# Shaping a minibinder against a CheW-like protein

The target was a CheW-like domain-containing protein from Cyanophyceae.

Target sequence: MKIVNYSFYCFIPFIQNYLTILMIETQSLSKQKAVGDPYLQLQIDSQTQILLPMVMTKEVLNIPSSRLTVMPNMPPFFLGLLNQRSRIFWAVDLGHFLNLSSLKLDCPHYSIAIIHSRKKALALAVEKVMGVTRFPQEKIESPFSTVEAGLIPYLQGCIPQERQLFLILDPEAILEAAILNI

Starting binder: MSTFAKMLFKLVDDFEENRGKDDEKFRKAAKKLLDFFKKNKKDFDNGDGRKSYLNIVESLEELV

Predicted complex (target, then binder):
Amino acid sequence: MKIVNYSFYCFIPFIQNYLTILMIETQSLSKQKAVGDPYLQLQIDSQTQILLPMVMTKEVLNIPSSRLTVMPNMPPFFLGLLNQRSRIFWAVDLGHFLNLSSLKLDCPHYSIAIIHSRKKALALAVEKVMGVTRFPQEKIESPFSTVEAGLIPYLQGCIPQERQLFLILDPEAILEAAILNI
Amino acid sequence: MSTFAKMLFKLVDDFEENRGKDDEKFRKAAKKLLDFFKKNKKDFDNGDGRKSYLNIVESLEELV
Repeated sequence: MKIVNYSFYCFIPFIQNYLTILMIETQSLSKQKAVGDPYLQLQIDSQTQILLPMVMTKEVLNIPSSRLTVMPNMPPFFLGLLNQRSRIFWAVDLGHFLNLSSLKLDCPHYSIAIIHSRKKALALAVEKVMGVTRFPQEKIESPFSTVEAGLIPYLQGCIPQERQLFLILDPEAILEAAILNI
Repeated sequence: MSTFAKMLFKLVDDFEENRGKDDEKFRKAAKKLLDFFKKNKKDFDNGDGRKSYLNIVESLEELV
């Protein structure tokens, strides 16, 4: 008997349960030290880690690539349309959109983070969702001198670590740019 | 961007912008989007994409 990735198709209850567990952990930890803001950690490739503010994250999914409705004459970063709970989202290859590593052409599954800002939403496909991590505001640095200039319009900041650099995504900038480029 | 893509973007955008607001406008936007999918079935209902296309159509039909 094997568990397949289909268990990650739990819809609203999945993201609600995830947020509930996070709230419980935060209450447990607050007795000893201040906790930072929560981020969803996304892996674009072996060298690139992206942090997505959890407040802008509506849902996290792992789905078969066949769940996307593909259509002709779309930009290369556009993977298709995702129907999730009667909502329709544009799905983009985040790495490709940012001019980083693209997802494999024959990828059987997508890790999806759905971002939402006001009335706009977008499904971001990435190589892997790593989990939730927390950083206080004080750890956030300007990306200007650290990252390639082409990435800067899409970032809120960065968090240097000993062995890697976390890039904090600006969901508003991604949403606006994706609309203009579709 | 093609005329096809521009129309689809506008229809999806109108559909999602009206969600939870004006029920009549939302239903009309859903109908327009549904009609677009049915009119352009050949572009969506191909090979391995058939199941996903039918899922979208069924979902929209429940809203109109």

All structures and shifts in binding described here were computed, not measured.

## The binder's three helices

The F9->V, S52->N variant was predicted to bind far less tightly than its parent, the starting design. In the binder's first helix, the smaller valine still touched target W90 and I182 but no longer reached I179. In the third helix, asparagine hydrogen bonded to the backbone of target R67 and L68, giving up serine's bonds to T69. Either loss could have mattered, and neither change was kept.

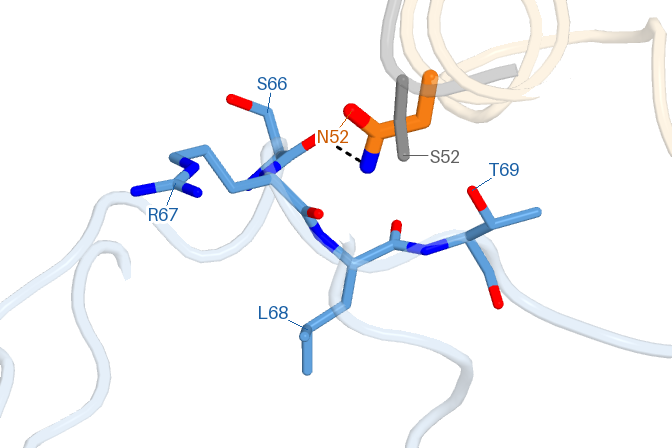
S52->N beside target S66, R67, L68 and T69, with the old side chain gray, the new one orange and target residues blue. The close-ups each come from a single predicted structure, whose polar contacts are dashed; the text follows the consensus of the predictions, so the two can differ.

For the F37->W variant, the modelled interface bound far worse. This second-helix position kept its contact with target L81 and gained one with T69, while binder I56 lost touch with T69. The larger ring may have crowded its neighbors, so an added contact need not be a gain.

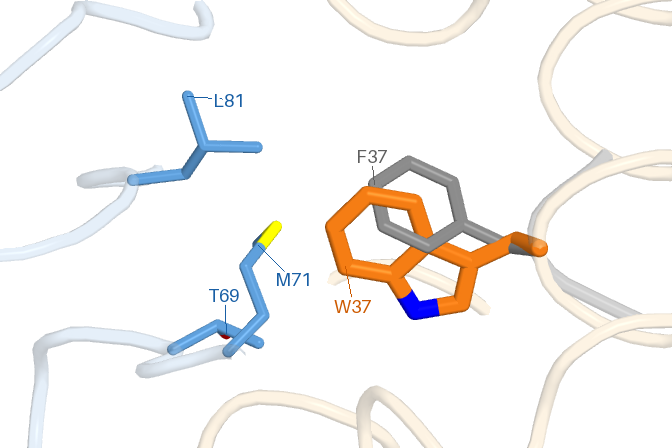
F37->W with target T69, M71 and L81.

The binder was next altered by D13->E and F37->N, and its predicted grip loosened greatly. In the parent, first-helix D13 formed a salt bridge with target K120, and F37 lay against target L81. The variant could not be placed reliably on the target. Since glutamate preserves the charge, putting a polar amide against leucine seemed the likelier cause, though the pairing left that unproven.

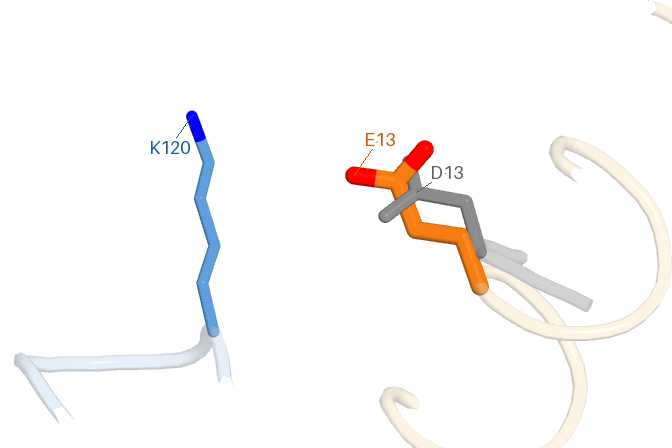
D13->E near target K120.

In terms of predicted binding, L8->S with R19->E made the binder far inferior to the parent. First-helix L8 had nestled among target M71, L81 and W90, whereas serine only grazed that hydrophobic patch. In the following loop, glutamate replaced a like-charge pairing with a salt bridge to target R87, but lost the hydrogen bond to the target's S86 backbone. Any electrostatic benefit was apparently too small to cover the losses.

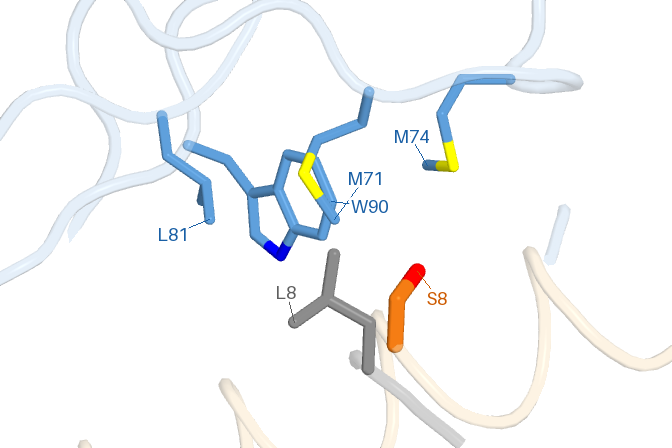
L8->S among target M71, M74, L81 and W90.

## Around target S86 to I88 and T69

Next to the parent, the E16->A variant was predicted to bind better. Late in the first helix, glutamate had touched target R87 and hydrogen bonded to the I88 backbone; alanine made no lasting contact. Elsewhere, binder S59 gained a hydrogen bond to target N83, and binder V12 lost contact with target I88. These contacts did not readily explain the gain, although alanine favors helices and avoids the cost of partly burying a charge. This variant became the parent.

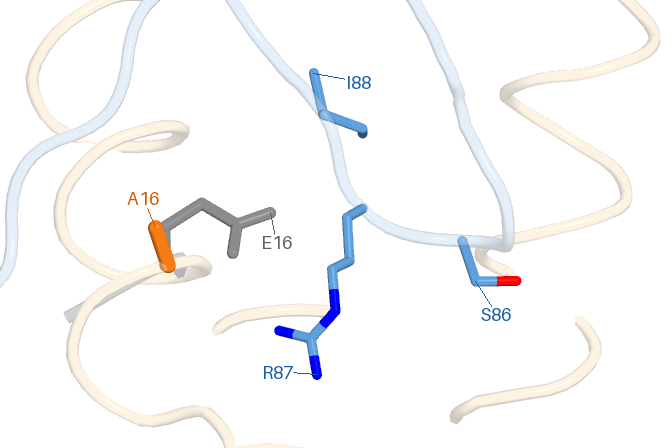
E16->A beside target S86, R87 and I88.

Adding R19->E and F44->Y to the new parent made computed binding far weaker. Second-helix F44 had rested on target T69 and M71, where tyrosine's hydroxyl might have lacked room or a partner, but no dependable complex emerged to show this. R19->E had now appeared in two weakened variants, casting doubt on charge reversal near target R87 without isolating its effect.

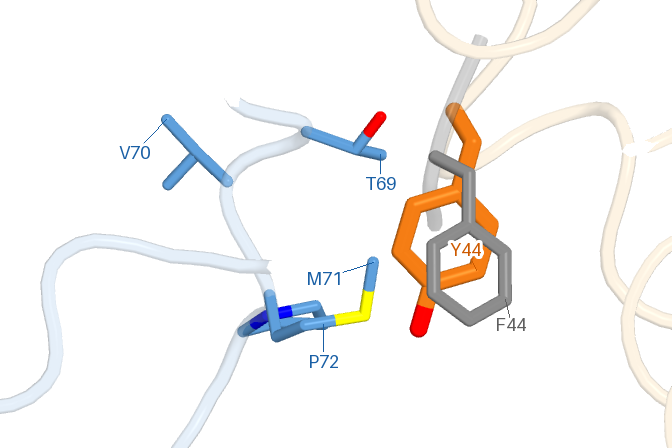
F44->Y with target T69, V70, M71 and P72.

The R19->K, Y53->H variant was predicted to bind much less tightly than the parent. Its placement was uncertain, leaving only the old contacts as clues. Lysine retains the charge but lacks arginine's broad guanidinium group, which may have suited the target's S86 backbone. Third-helix Y53 had only brushed target T69, so histidine might instead have disturbed the binder's own packing.

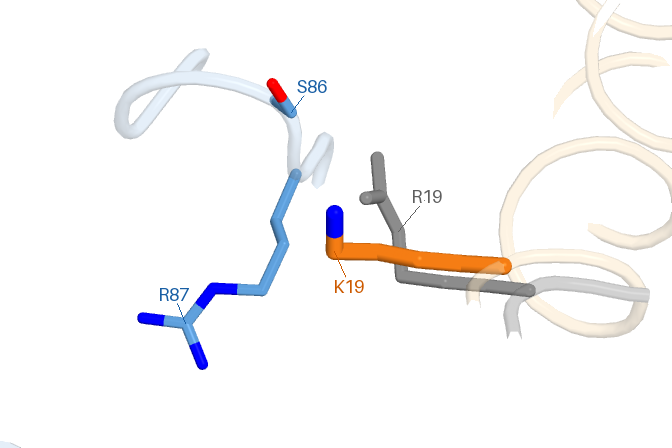
R19->K near target S86 and R87.

For the F9->M, S52->G variant, the interface was predicted to bind about as well as before. Methionine kept target W90 and I182 and exchanged M74 and F78 for I179, suggesting that a long, flexible hydrophobic chain could stand in for the ring. Glycine used its backbone to hydrogen bond with target S66 and T69, so serine's hydroxyl appeared dispensable. Opposing effects could also have cancelled, and the parent was retained.

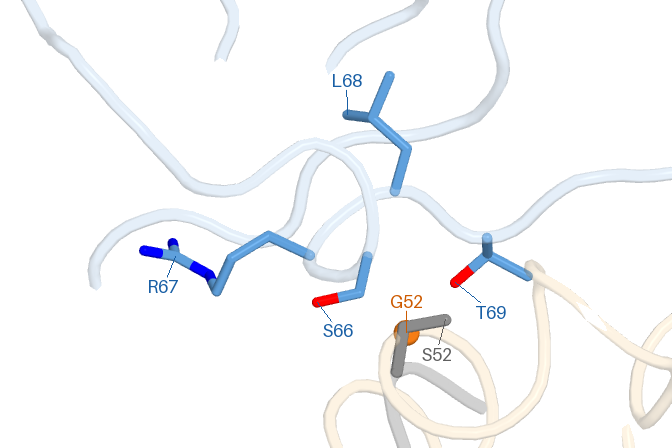
S52->G along target S66, R67, L68 and T69.

## The hydrophobic face around target L81 and W90

The binder was altered by D13->E and F15->V, which sharply loosened its predicted grip. First-helix F15 had covered target I88. Valine has less reach and is less comfortable in a helix, while the longer glutamate could have strained the salt bridge to target K120. With no trustworthy model of the complex, both explanations remained tentative.

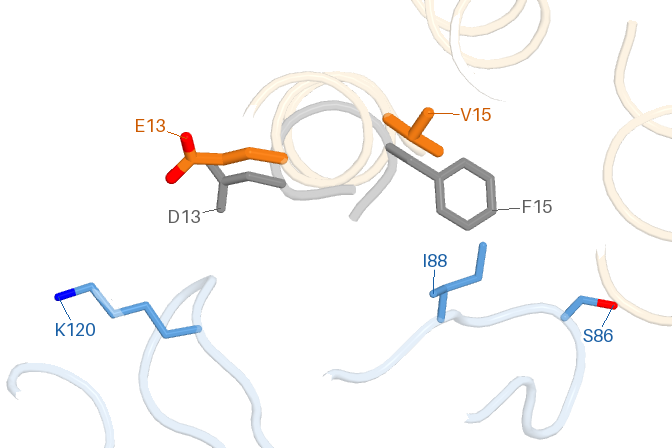
D13->E and F15->V with target S86, I88 and K120.

For binding the target, L8->I with I56->H was expected to be far inferior to the parent. Binder L8 had contacted target M71, L81 and W90, and third-helix I56 had met target T69 and N83; the new contacts could not be established. Isoleucine branches closer to the backbone than leucine, and histidine brings a polar ring, so either could have spoiled a close fit.

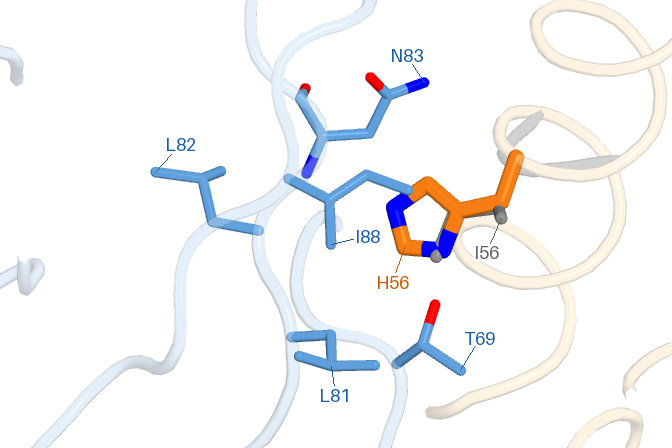
I56->H, laid onto the parent's pose, with target T69, L81, L82, N83 and I88.

Compared with the parent, the A5->W, F9->L variant bound far worse in the prediction. First-helix A5 had touched only target M74. Tryptophan also reached M71, N73, P75 and W90 and hydrogen bonded to the N73 backbone. However, binder L9 lacked phenylalanine's contacts with target M74 and F78, binder F4 lost target M71, and binder L8 lost target M71 and L81. The bulky ring plausibly won its contacts at its neighbors' expense.

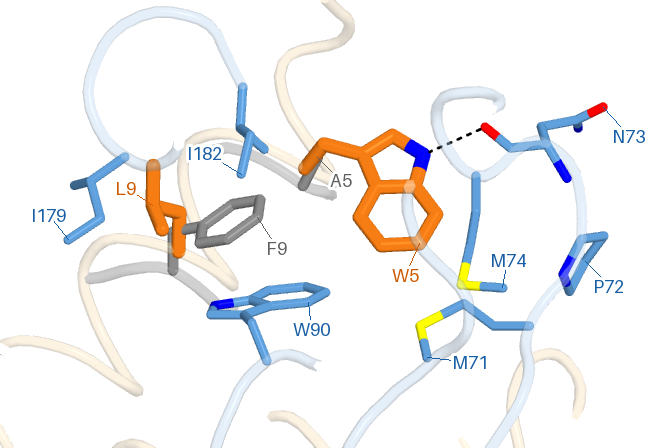
A5->W and F9->L with target M71, P72, N73, M74, W90, I179 and I182.

Adding F4->R and F37->Y was predicted to make binding much weaker. The parent's first-helix F4 had leaned on target M71, and its F37 on target L81. No reliable arrangement was found for the variant, but both changes brought polar groups to positions facing nonpolar side chains, which would offer little in return for stripping away water.

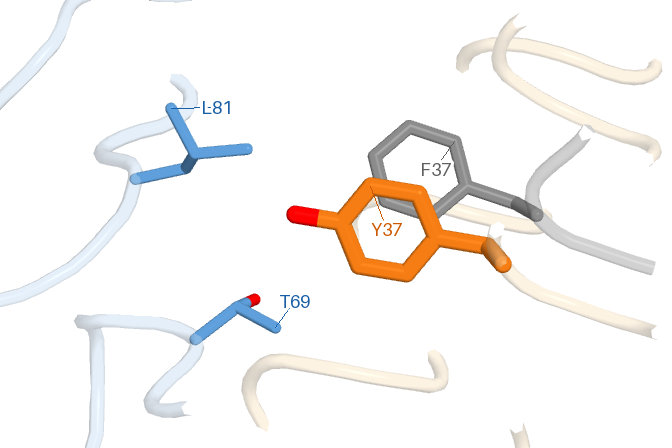
F37->Y beside target T69 and L81.

## The binder's N-terminus, loops and third helix

The M1->N, S59->T variant was predicted to bind more tightly than the parent. At the binder's N-terminus, asparagine stayed against target I182 and added a hydrogen bond to its backbone. In the third helix, threonine preserved the hydrogen bond to target N83 and added contact with S86, perhaps through its extra methyl group. Either change could have supplied the benefit, and both were carried forward.

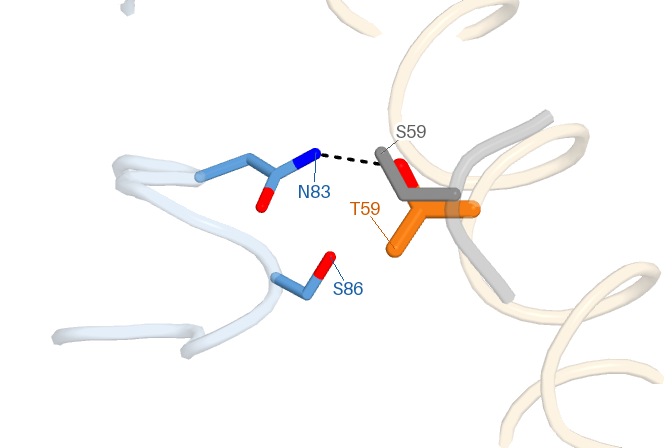
S59->T with target N83 and S86.

For the R19->S, D48->T variant, the computed interface bound far worse than that of the new parent. Serine scarcely reached target R87 and lost arginine's hydrogen bond to the S86 backbone. Binder loop residue D48 had only skimmed target S66, and threonine made no persistent contact. Losing arginine was the more visible cost, though an altered loop shape might have contributed.

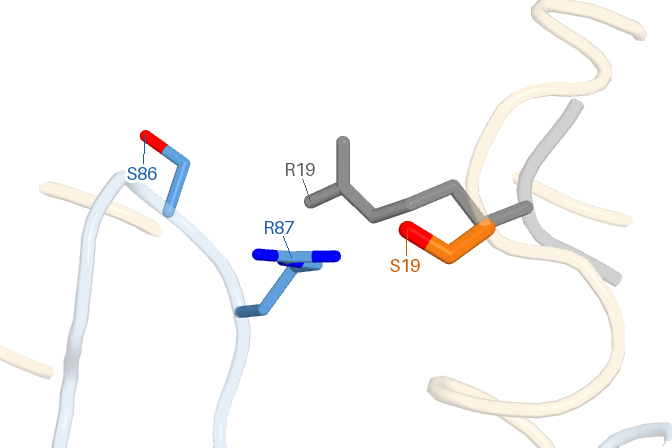
R19->S near target S86 and R87.

The binder was altered by S2->N and I56->S, and its modelled hold slackened greatly. Near the binder's N-terminus, S2 had made only glancing contact with target N73, while binder I56 had sat against target T69. The variant's position was unresolved, but shrinking isoleucine to a polar serine could have left a gap beside the third helix.

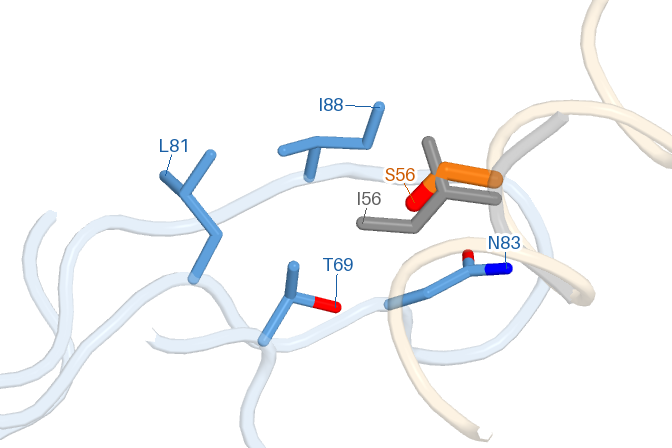
I56->S, laid onto the parent's pose, with target T69, L81, N83 and I88.

In predicted binding, G49->S with S52->A made the binder superior to the parent. Third-helix G49 had made no stable contact, whereas serine met target T69 and V70. Alanine at 52 gave up the hydroxyl's hydrogen bonds but kept a backbone bond to target T69 and fitted against R67, L68 and T69. Binder Y53 also settled onto T69 as binder I56 left it. Closer packing or a steadier helix may have helped, and both changes were kept.

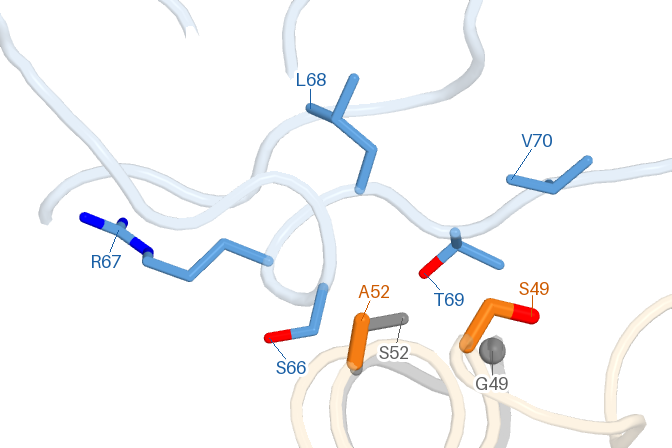
G49->S and S52->A along target S66, R67, L68, T69 and V70.

## The whole interface

The best design overall combined M1->N, E16->A, G49->S, S52->A and S59->T. It was predicted to bind far better than the starting design, with a confidently modelled interface.

Final binder: NSTFAKMLFKLVDDFAENRGKDDEKFRKAAKKLLDFFKKNKKDFDNGDSRKAYLNIVETLEELV

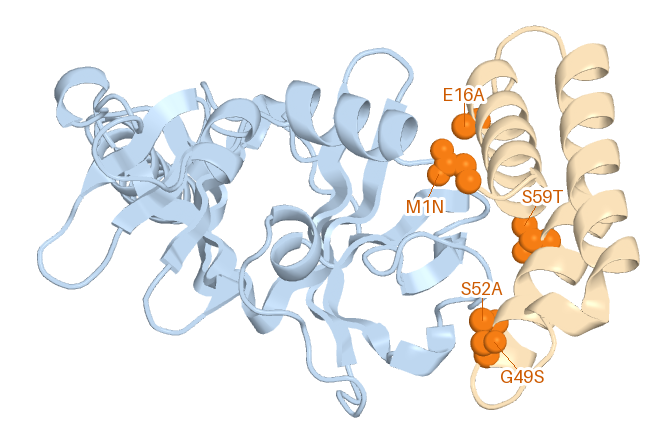
The final complex, with the target pale blue, the binder pale orange and side chains that differ from the start as orange spheres.

The predictions favored a hydrophobic center, with binder F4, A5, L8, F9, V12, F15, F37 and F44 covering target M71, M74, F78, L81, I88 and W90. Variants that shrank these side chains, enlarged them or made them polar generally fared much worse, although only F37->W was tested alone. Methionine at binder position 9 was tolerated alongside S52->G.

Around that center, the favored binder had small side chains at 49 and 52 against target R67 to V70, asparagine at 1 beside target I182, and hydrogen-bonding N55 and T59 facing target N83. Alanine at 16 was the only improvement traced to a single change. Every variant replacing binder D13, R19 or I56 fared worse, always in company with another change. Overall, the predictions favored keeping those residues, making modest changes at the rim, and avoiding extra bulk or polarity against the target's hydrophobic face.